Biochemist: The target is thioredoxin: MSEHIHYVTDSNFEAEVLQAQTPVLVDYWAEWCGPCKMIAPILDDVAKEYAGKLKVAKLNIDENQETPAKFGIRGIPTLMLFKGGNVEATKVGALSKSQLTAFIDSNL

The starting binder is a nanobody, numbered sequentially along its chain: QLQLVESGGGLVQAGGSLRLSCTASGSSLIMGWFRQGPGKEREFVAVIDNVDGRTYYVDSVKGRFTISRDNAKNTLYLQMNSLKSEDTAVYYCAAADNPIVYEFYWGKGTRVTVSS

Modelled complex:
Amino acid sequence: MSEHIHYVTDSNFEAEVLQAQTPVLVDYWAEWCGPCKMIAPILDDVAKEYAGKLKVAKLNIDENQETPAKFGIRGIPTLMLFKGGNVEATKVGALSKSQLTAFIDSNL
Amino acid sequence: QLQLVESGGGLVQAGGSLRLSCTASGSSLIMGWFRQGPGKEREFVAVIDNVDGRTYYVDSVKGRFTISRDNAKNTLYLQMNSLKSEDTAVYYCAAADNPIVYEFYWGKGTRVTVSS
């Protein structure tokens, strides 16, 4: 459906996020999370806009419980920016597009 | 905390139009509409980013539905044109505040029935 969103799991998180050659923004979400659904199209828009500069990934926390626990995810939506396999920045809660691009730009 | 009250639902014939309203007790960064049809899960319909005015729609309503907001009145609208029987649902207004949101605000819903 979305050409620019990478759906990741506990089993492929290492390869798709930690070993990625570009920065990765991970969206931790769940089907029951209304604010997650409201920002999803904003994330699609950002993923297109930042193609080649940033990989946008989504991890469903109901289907994948190891990674959220490992990175201390305590609320959703959570956006976590990885650079070189390390957590560079974290933002919790729903964001407008301008807030999201500011978060990304200040941490790339 | 944030109160959302929907109105404007009703019975309409296929091809017809209806405008839904949602009055909010305060401002939020993102507002939108969801709907739940008979025997279906609640699905996303449309969202407006209150900061820059960008709008986003599920594919099935693009070109037919328009989300908009009157910031002075804290009122969200959904103009629904060219209605189909598939649009029959309870429509819910929704809002999300920043920066930290475990709370998600739903209205009580307004029913739209599209008869063929």
């Amino acid at each position: 459906m979305s050409e620019h969103i990478h759906y990741v799991t506990d089993s492929n998180f290492e390869a798709e996020v930690l070993q990625a050659q570009t920065p990765v923004l991970v969206d931790y979400w769940a089907e029951w999370c209304g604010p997650c659904k409201m920002i999803a199209p904003i994330l699609d828009d950002v993923a297109k806009e930042y193609a080649g500069k940033l990989k946008v990934a989504k991890l469903n926390i109901d289907e994948n419980q190891e990674t959220p626990a490992k990175f201390g995810i305590r609320g959703i939506p959570t956006l976590m920016l990885f650079k070189g396999g390390n957590v560079e920045a974290t933002k919790v809660g729903a964001l407008s597009k301008s807030q999201l691009t500011a978060f990304i730009d200040s941490n790339l | 905390q944030l109160q959302l009250v929907e109105s404007g639902g009703g019975l309409v014939q296929a091809g017809g139009s209806l405008r839904l309203s949602c009055t909010a007790s305060g401002s939020s960064l993102i507002m939108g509409w969801f709907r739940q049809g008979p025997g279906k899960e609640r699905e996303f319909v449309a969202v407006i980013d209150n900061v820059d005015g960008r709008t986003y729609y599920v594919d099935s309503v693009k070109g037919r539905f328009t989300i908009s907001r009157d910031n002075a009145k804290n009122t969200l609208y959904l103009q629904m044109n060219s209605l189909k029987s598939e649009d029959t649902a309870v429509y819910y207004c929704a809002a999300a505040d920043n920066p930290i949101v475990y709370e998600f605000y739903w209205g009580k819903g307004t029913r739209v029935t599209v008869s063929s």

Structural biologist: Nothing here comes from an assay; all structures and effects on binding are model predictions.

Biochemist: The first trial puts asparagine in place of the binder's Tyr102, which rests against the target's Gly75. Would the nanobody bind better or worse?

Structural biologist: Far better, by prediction, so this becomes the current lead. Asn102 makes no steady target contact, and the binder's Ala94 loses its packing on the target's Met38, so the contacts don't explain the gain.

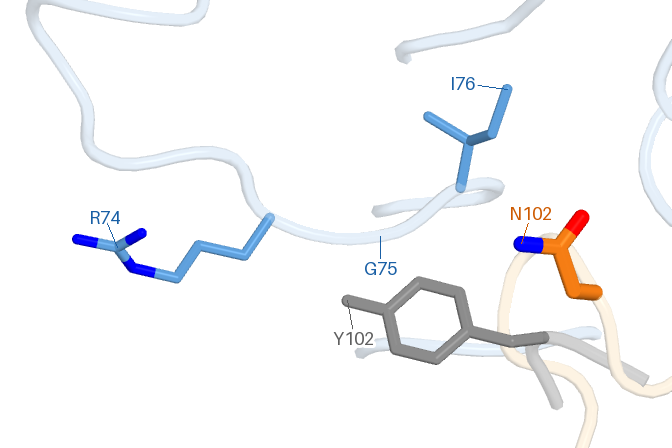
Asparagine (orange) in place of Tyr102 (gray), with target residues Arg74, Gly75 and Ile76 in blue. Dashes in these pictures mark polar contacts in a single prediction; the discussion ignores those that don't recur across predictions.

Biochemist: The binder's Arg54 lies against the target's Lys97, positive charge beside positive charge. I claim histidine in place of Arg54 makes a better binder. Agree or disagree?

Structural biologist: Disagree; predicted binding is about equal, and arginine stays. His54 still touches Lys97, while the binder's Leu29 gains contact with the target's Leu95 and the binder's Asp52 hydrogen-bonds to the target's Ser98. Histidine is mostly neutral, so the charge repulsion may cost little.

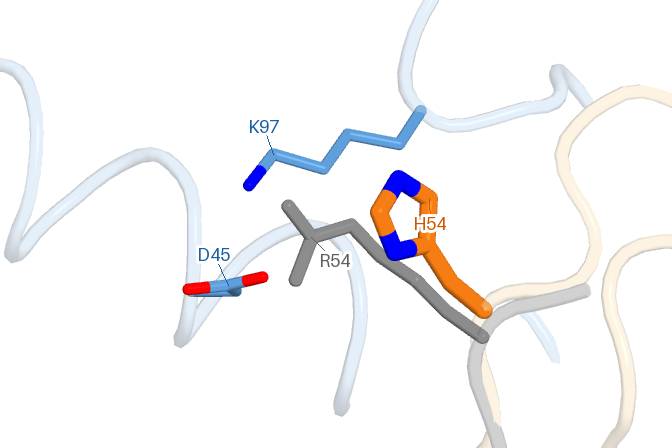
Histidine in place of Arg54, with target residues Asp45 and Lys97.

Biochemist: The binder's Tyr56 covers Pro41, Ile42 and Asp45 on a target helix and hydrogen-bonds to Asp45. Can I order leucine in place of Tyr56 without losing binding?

Structural biologist: No, predicted binding drops sharply. The variant has no reliable bound arrangement. Leucine is hydrophobic, but probably cannot replace the flat ring and its hydroxyl.

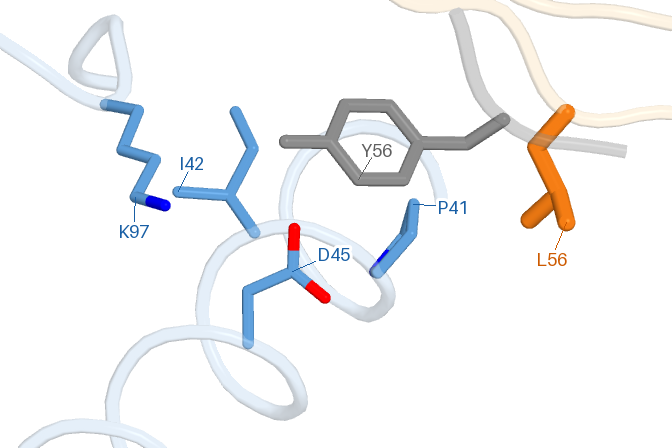
Leucine in place of Tyr56, with target residues Pro41, Ile42, Asp45 and Lys97.

Biochemist: Against that same helix, does valine in place of Tyr56 enhance affinity over the current lead?

Structural biologist: No, computed affinity is greatly diminished, and tyrosine stays. The model cannot place this variant with confidence. Valine is shorter still, and likely leaves the helix poorly covered.

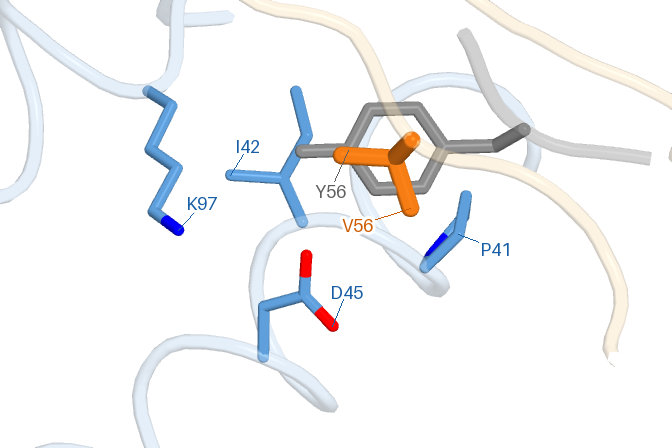
Valine in place of Tyr56, with target residues Pro41, Ile42, Asp45 and Lys97.

Biochemist: The binder's Val101 touches the target's Trp32 and Ile76, with a backbone-to-backbone hydrogen bond to Ile76. Would binding be better or worse with tyrosine in place of Val101?

Structural biologist: Better, the model predicts, and the mutation joins the current lead. Yet Tyr101 keeps none of those contacts and finds no steady new partner. The binder's loop may settle differently, but the contacts leave the gain unexplained.

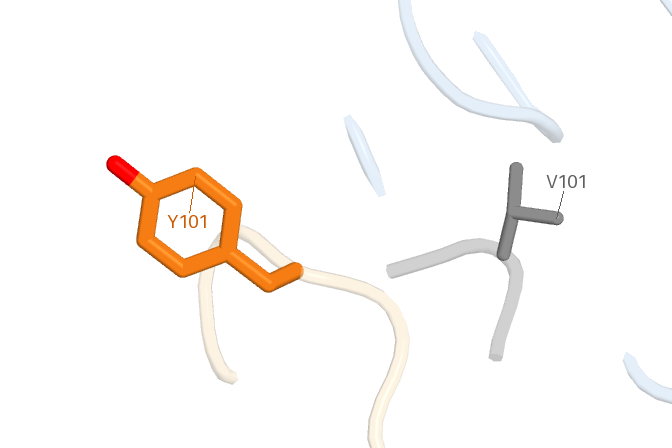
Tyrosine in place of Val101, with the old binder laid onto the new pose and no target residue close enough to draw.

Biochemist: The binder's Ile30 sits against the target's Met38, Leu95 and Ser96. Suppose I claim leucine in place of Ile30 improves binding. Do you agree?

Structural biologist: Agreed, it is predicted to bind better and becomes the current lead. Leu30 nestles against the target's Met38 and Ile42. Elsewhere on the binder, Leu29 gains contact with the target's Gln99, while Arg54 and Tyr56 stop packing against the target's Lys97 and Asp45, respectively. Leucine branches farther from the backbone, which may suit this hydrophobic helix face better.

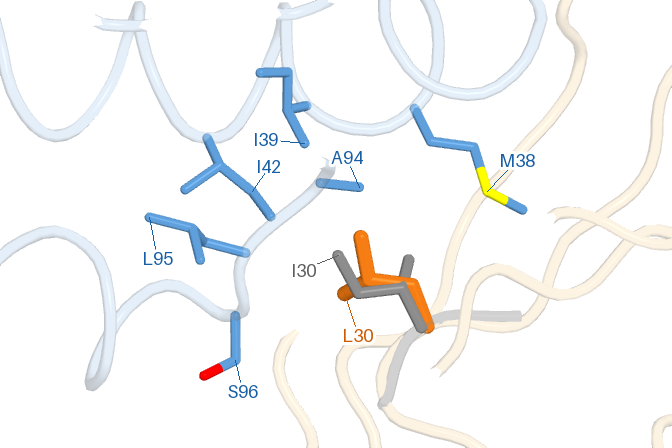
Leucine in place of Ile30, with target residues including Met38, Ile42, Leu95 and Ser96.

Biochemist: The binder's Tyr56 still touches the target's Pro41 and Ile42 and hydrogen-bonds to Asp45. In this background, can I safely order leucine in place of Tyr56?

Structural biologist: No, binding is again expected to fall steeply, with no dependable pose. The mutations at binder positions 30 and 101 apparently don't relieve the need for tyrosine here.

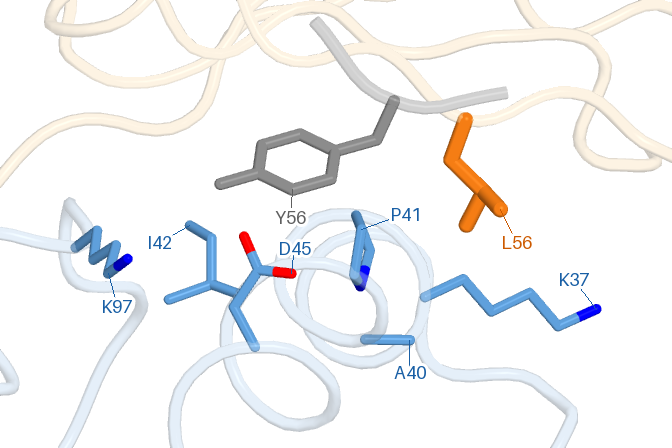
Leucine in place of Tyr56, with target residues including Lys37, Pro41, Ile42 and Asp45.

Biochemist: The binder's Arg54 remains near the target's Lys97. Does lysine in place of Arg54 enhance affinity?

Structural biologist: No, predicted affinity is comparable, so the current lead stands. Lys54 forms a salt bridge with the target's Asp45 but is still close to Lys97. With arginine, histidine and lysine faring alike, charge here seems to matter little.

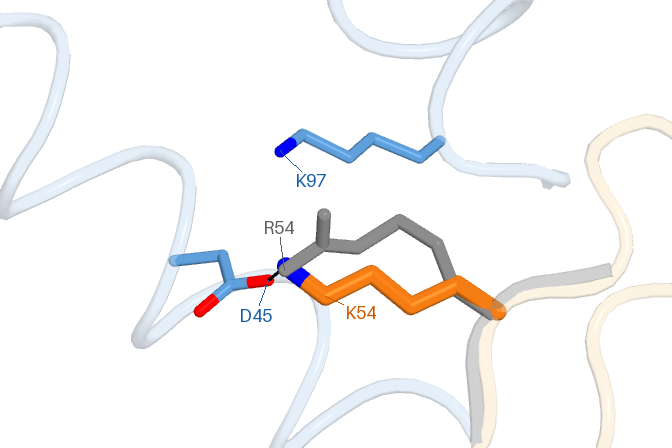
Lysine in place of Arg54, with target residues Asp45 and Lys97.

Biochemist: The binder's Asp49 contacts the target's Ser96 and hydrogen-bonds to the backbone of Lys97. Better or worse with asparagine in place of Asp49?

Structural biologist: Far worse, according to the prediction, and no trustworthy pose emerges. Lys97 lies at the start of a helix, where exposed backbone NH groups favor a negative partner. Asparagine keeps the size but loses the charge, which may be what matters.

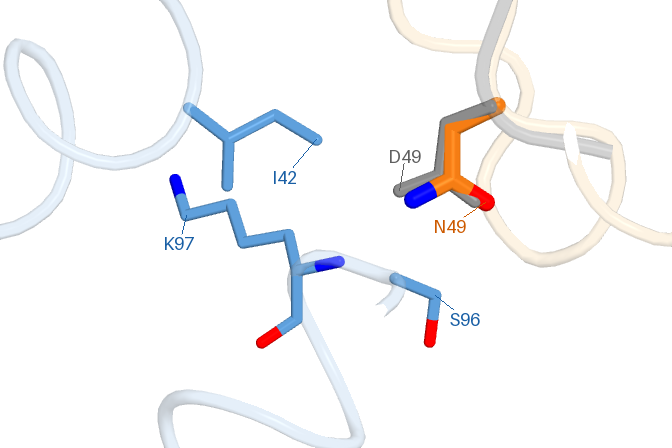
Asparagine in place of Asp49, laid onto the earlier design's pose, with target residues Ile42, Ser96 and Lys97.

Biochemist: In the current lead, Asn102 now hydrogen-bonds to the backbone of the target's Ile76 and touches its Gly93. My claim is that restoring tyrosine in place of Asn102 improves binding. Agree or disagree?

Structural biologist: Disagree; modelled binding is worse. Tyr102 holds no steady target contact, though the binder's Arg54 regains packing on the target's Lys97. A small amide probably fits against these target loops where a bulky ring cannot.

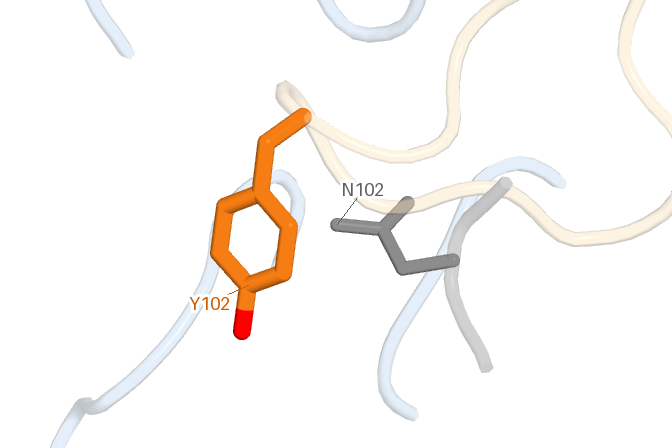
Tyrosine in place of Asn102, with the old binder laid onto the new pose and no target residue near enough to show.

Biochemist: The binder's Pro99 leans on the target's Leu95. Can I order tryptophan in place of Pro99 without worrying about binding?

Structural biologist: Yes, binding is predicted to hold steady, though the current lead keeps proline. Trp99 has no lasting target contact, but the binder's Asn98 gains a hydrogen bond to the backbone of the target's Ala94, perhaps offsetting the loss.

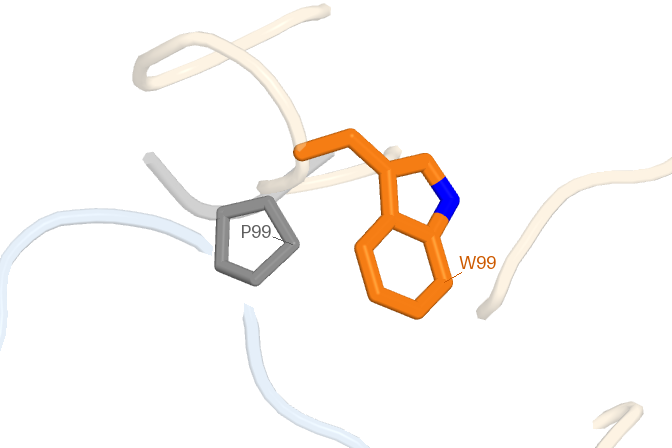
Tryptophan in place of Pro99, with the old binder laid onto the new pose and no target residue within drawing range.

Biochemist: The binder's Leu30 meets the target's Met38 and Ile42. Does glutamine in place of Leu30 give higher affinity?

Structural biologist: No, predicted affinity is much lower, and the binder's placement becomes uncertain. Burying a polar amide against those side chains likely costs hydrogen bonds to water, a penalty neither leucine nor isoleucine pays.

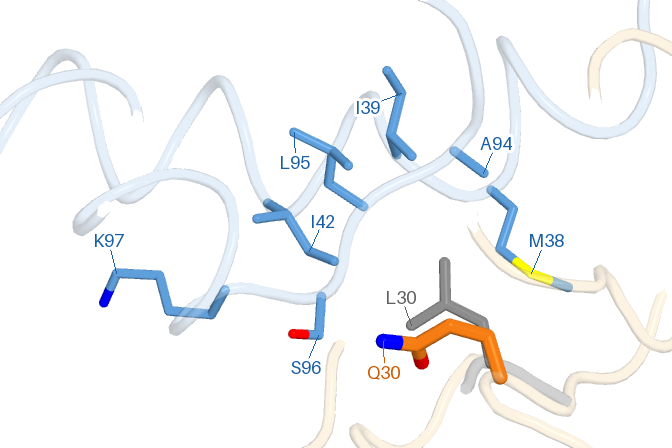
Glutamine in place of Leu30, with target residues including Met38, Ile39, Ile42 and Leu95.

Biochemist: Back to the binder residue touching the target's Ile76 and Gly93: would phenylalanine in place of Asn102 bind better or worse?

Structural biologist: Worse, in the model. Phe102 finds no stable partner, while the binder's Arg54 again rests on the target's Lys97. Both aromatics lose to asparagine, which suggests the trouble is the ring or the missing amide, rather than tyrosine's hydroxyl.

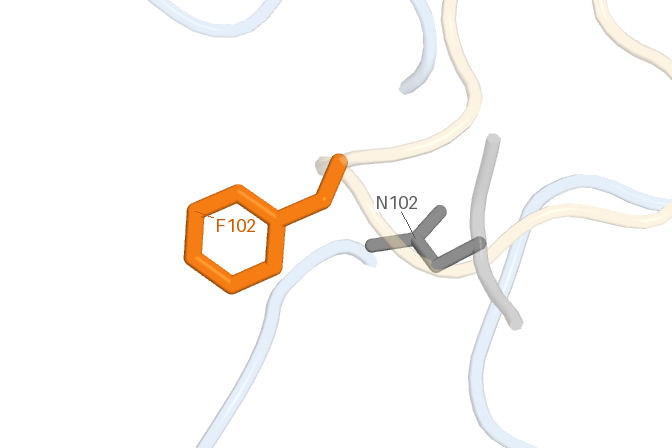
Phenylalanine in place of Asn102, with the old binder laid onto the new pose and no target residue close enough to draw.

Biochemist: The binder's Ala96 only grazes the target's Met38 and Ala94. I claim aspartate in place of Ala96 beats the current lead. Agreed?

Structural biologist: I disagree; it is predicted to bind worse. Asp96 just brushes the target's Pro35 and Ala94. The binder's Asn102 loses both target contacts, although its Arg54 picks up packing on the target's Lys97. A charge beside this nonpolar patch may unsettle the binder's loop.

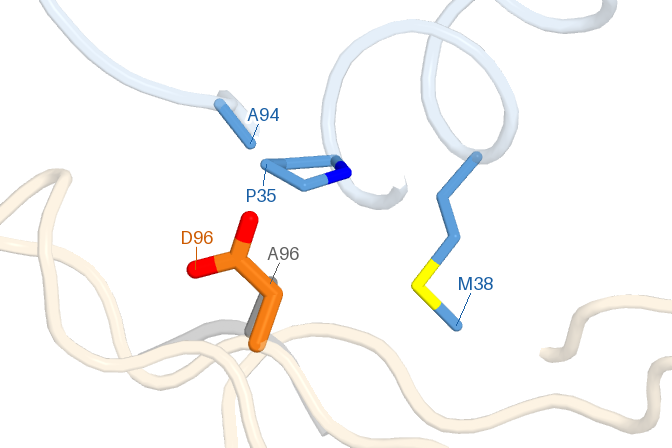
Aspartate in place of Ala96, with target residues Pro35, Met38 and Ala94.

Biochemist: Can I order aspartate in place of Tyr56, the binder residue contacting the target's Pro41, Ile42 and Asp45, and keep binding?

Structural biologist: No, expect a large drop in predicted binding. No convincing pose is found. Aspartate gives up the ring and would plausibly repel Asp45 as well.

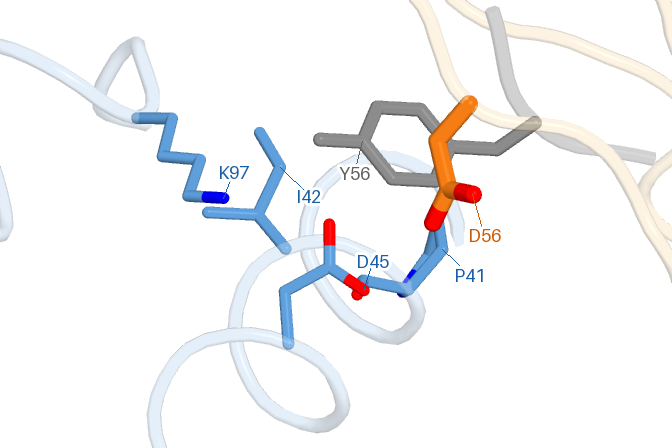
Aspartate in place of Tyr56, with target residues Pro41, Ile42, Asp45 and Lys97.

Biochemist: Where the binder meets the target's Ser96 and the Lys97 backbone, does tyrosine in place of Asp49 enhance affinity?

Structural biologist: No, modelled affinity is greatly diminished, with no reliable placement. Like asparagine, tyrosine lacks the negative charge this site seems to want, and its bulk may add crowding.

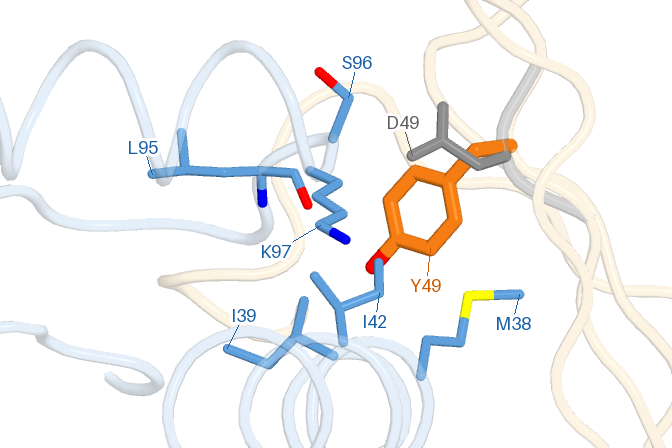
Tyrosine in place of Asp49, laid onto the earlier design's pose, with target residues including Ile42, Leu95, Ser96 and Lys97.

Biochemist: Glycine in place of Tyr56 removes the binder side chain that meets the target's Pro41, Ile42 and Asp45. Better or worse?

Structural biologist: Far worse, by prediction. Gly56 makes only glancing contact with Pro41. The binder's Asp52 gains a hydrogen bond to the backbone of the target's Ser98, apparently too little to replace tyrosine's packing and its bond to Asp45.

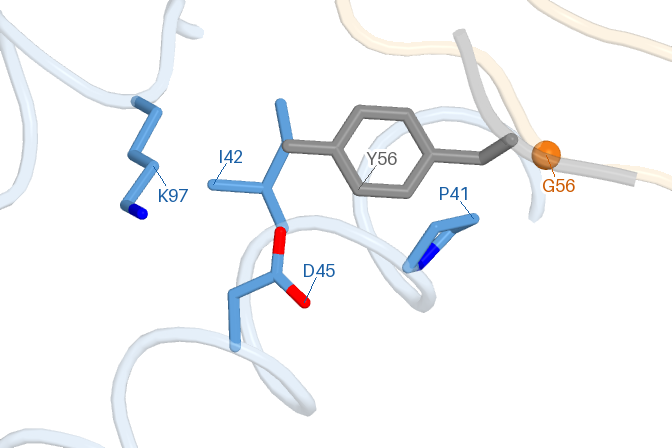
Glycine in place of Tyr56, with target residues Pro41, Ile42, Asp45 and Lys97.

Biochemist: Which design comes out best overall?

Structural biologist: The one with leucine in place of Ile30, tyrosine in place of Val101 and asparagine in place of Tyr102. It is predicted to bind far better than the start, with a confidently modelled interface.

Its sequence is: QLQLVESGGGLVQAGGSLRLSCTASGSSLLMGWFRQGPGKEREFVAVIDNVDGRTYYVDSVKGRFTISRDNAKNTLYLQMNSLKSEDTAVYYCAAADNPIYNEFYWGKGTRVTVSS

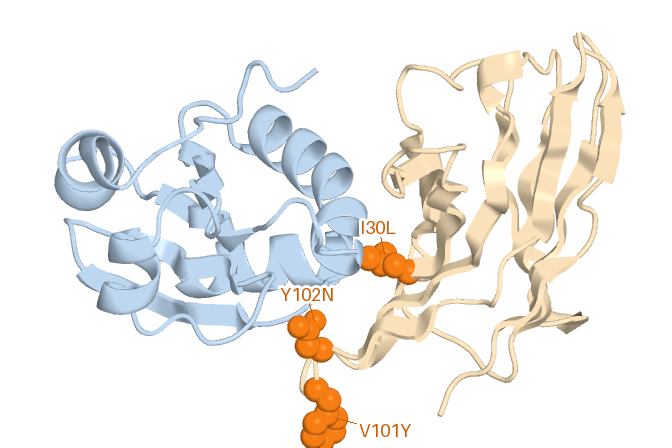
The final complex, with thioredoxin pale blue, the nanobody pale orange and the side chains that differ from the start as orange spheres.

Biochemist: So what does this target want from a binder?

Structural biologist: The predictions favor hydrophobic cover for the target's Met38, Pro41 and Ile42, with well-placed polar partners around it. On the binder, that means leucine at 30, tyrosine at 56 to pack and hydrogen-bond to the target's Asp45, aspartate at 49 for the target's Lys97 backbone, and a small amide at 102 for the target's Ile76 backbone. The binder's Phe34, Val47 and Phe104 also contact the target's Met38, though no trial tests them.

Among the other binder positions, 101 favors tyrosine over valine for unclear reasons, while 54 and 99 tolerate the mutations tried. The predictions argue against glutamine at 30, aspartate at 96, an aromatic ring at 102, a neutral replacement for Asp49, and trading Tyr56 for a smaller, nonaromatic residue.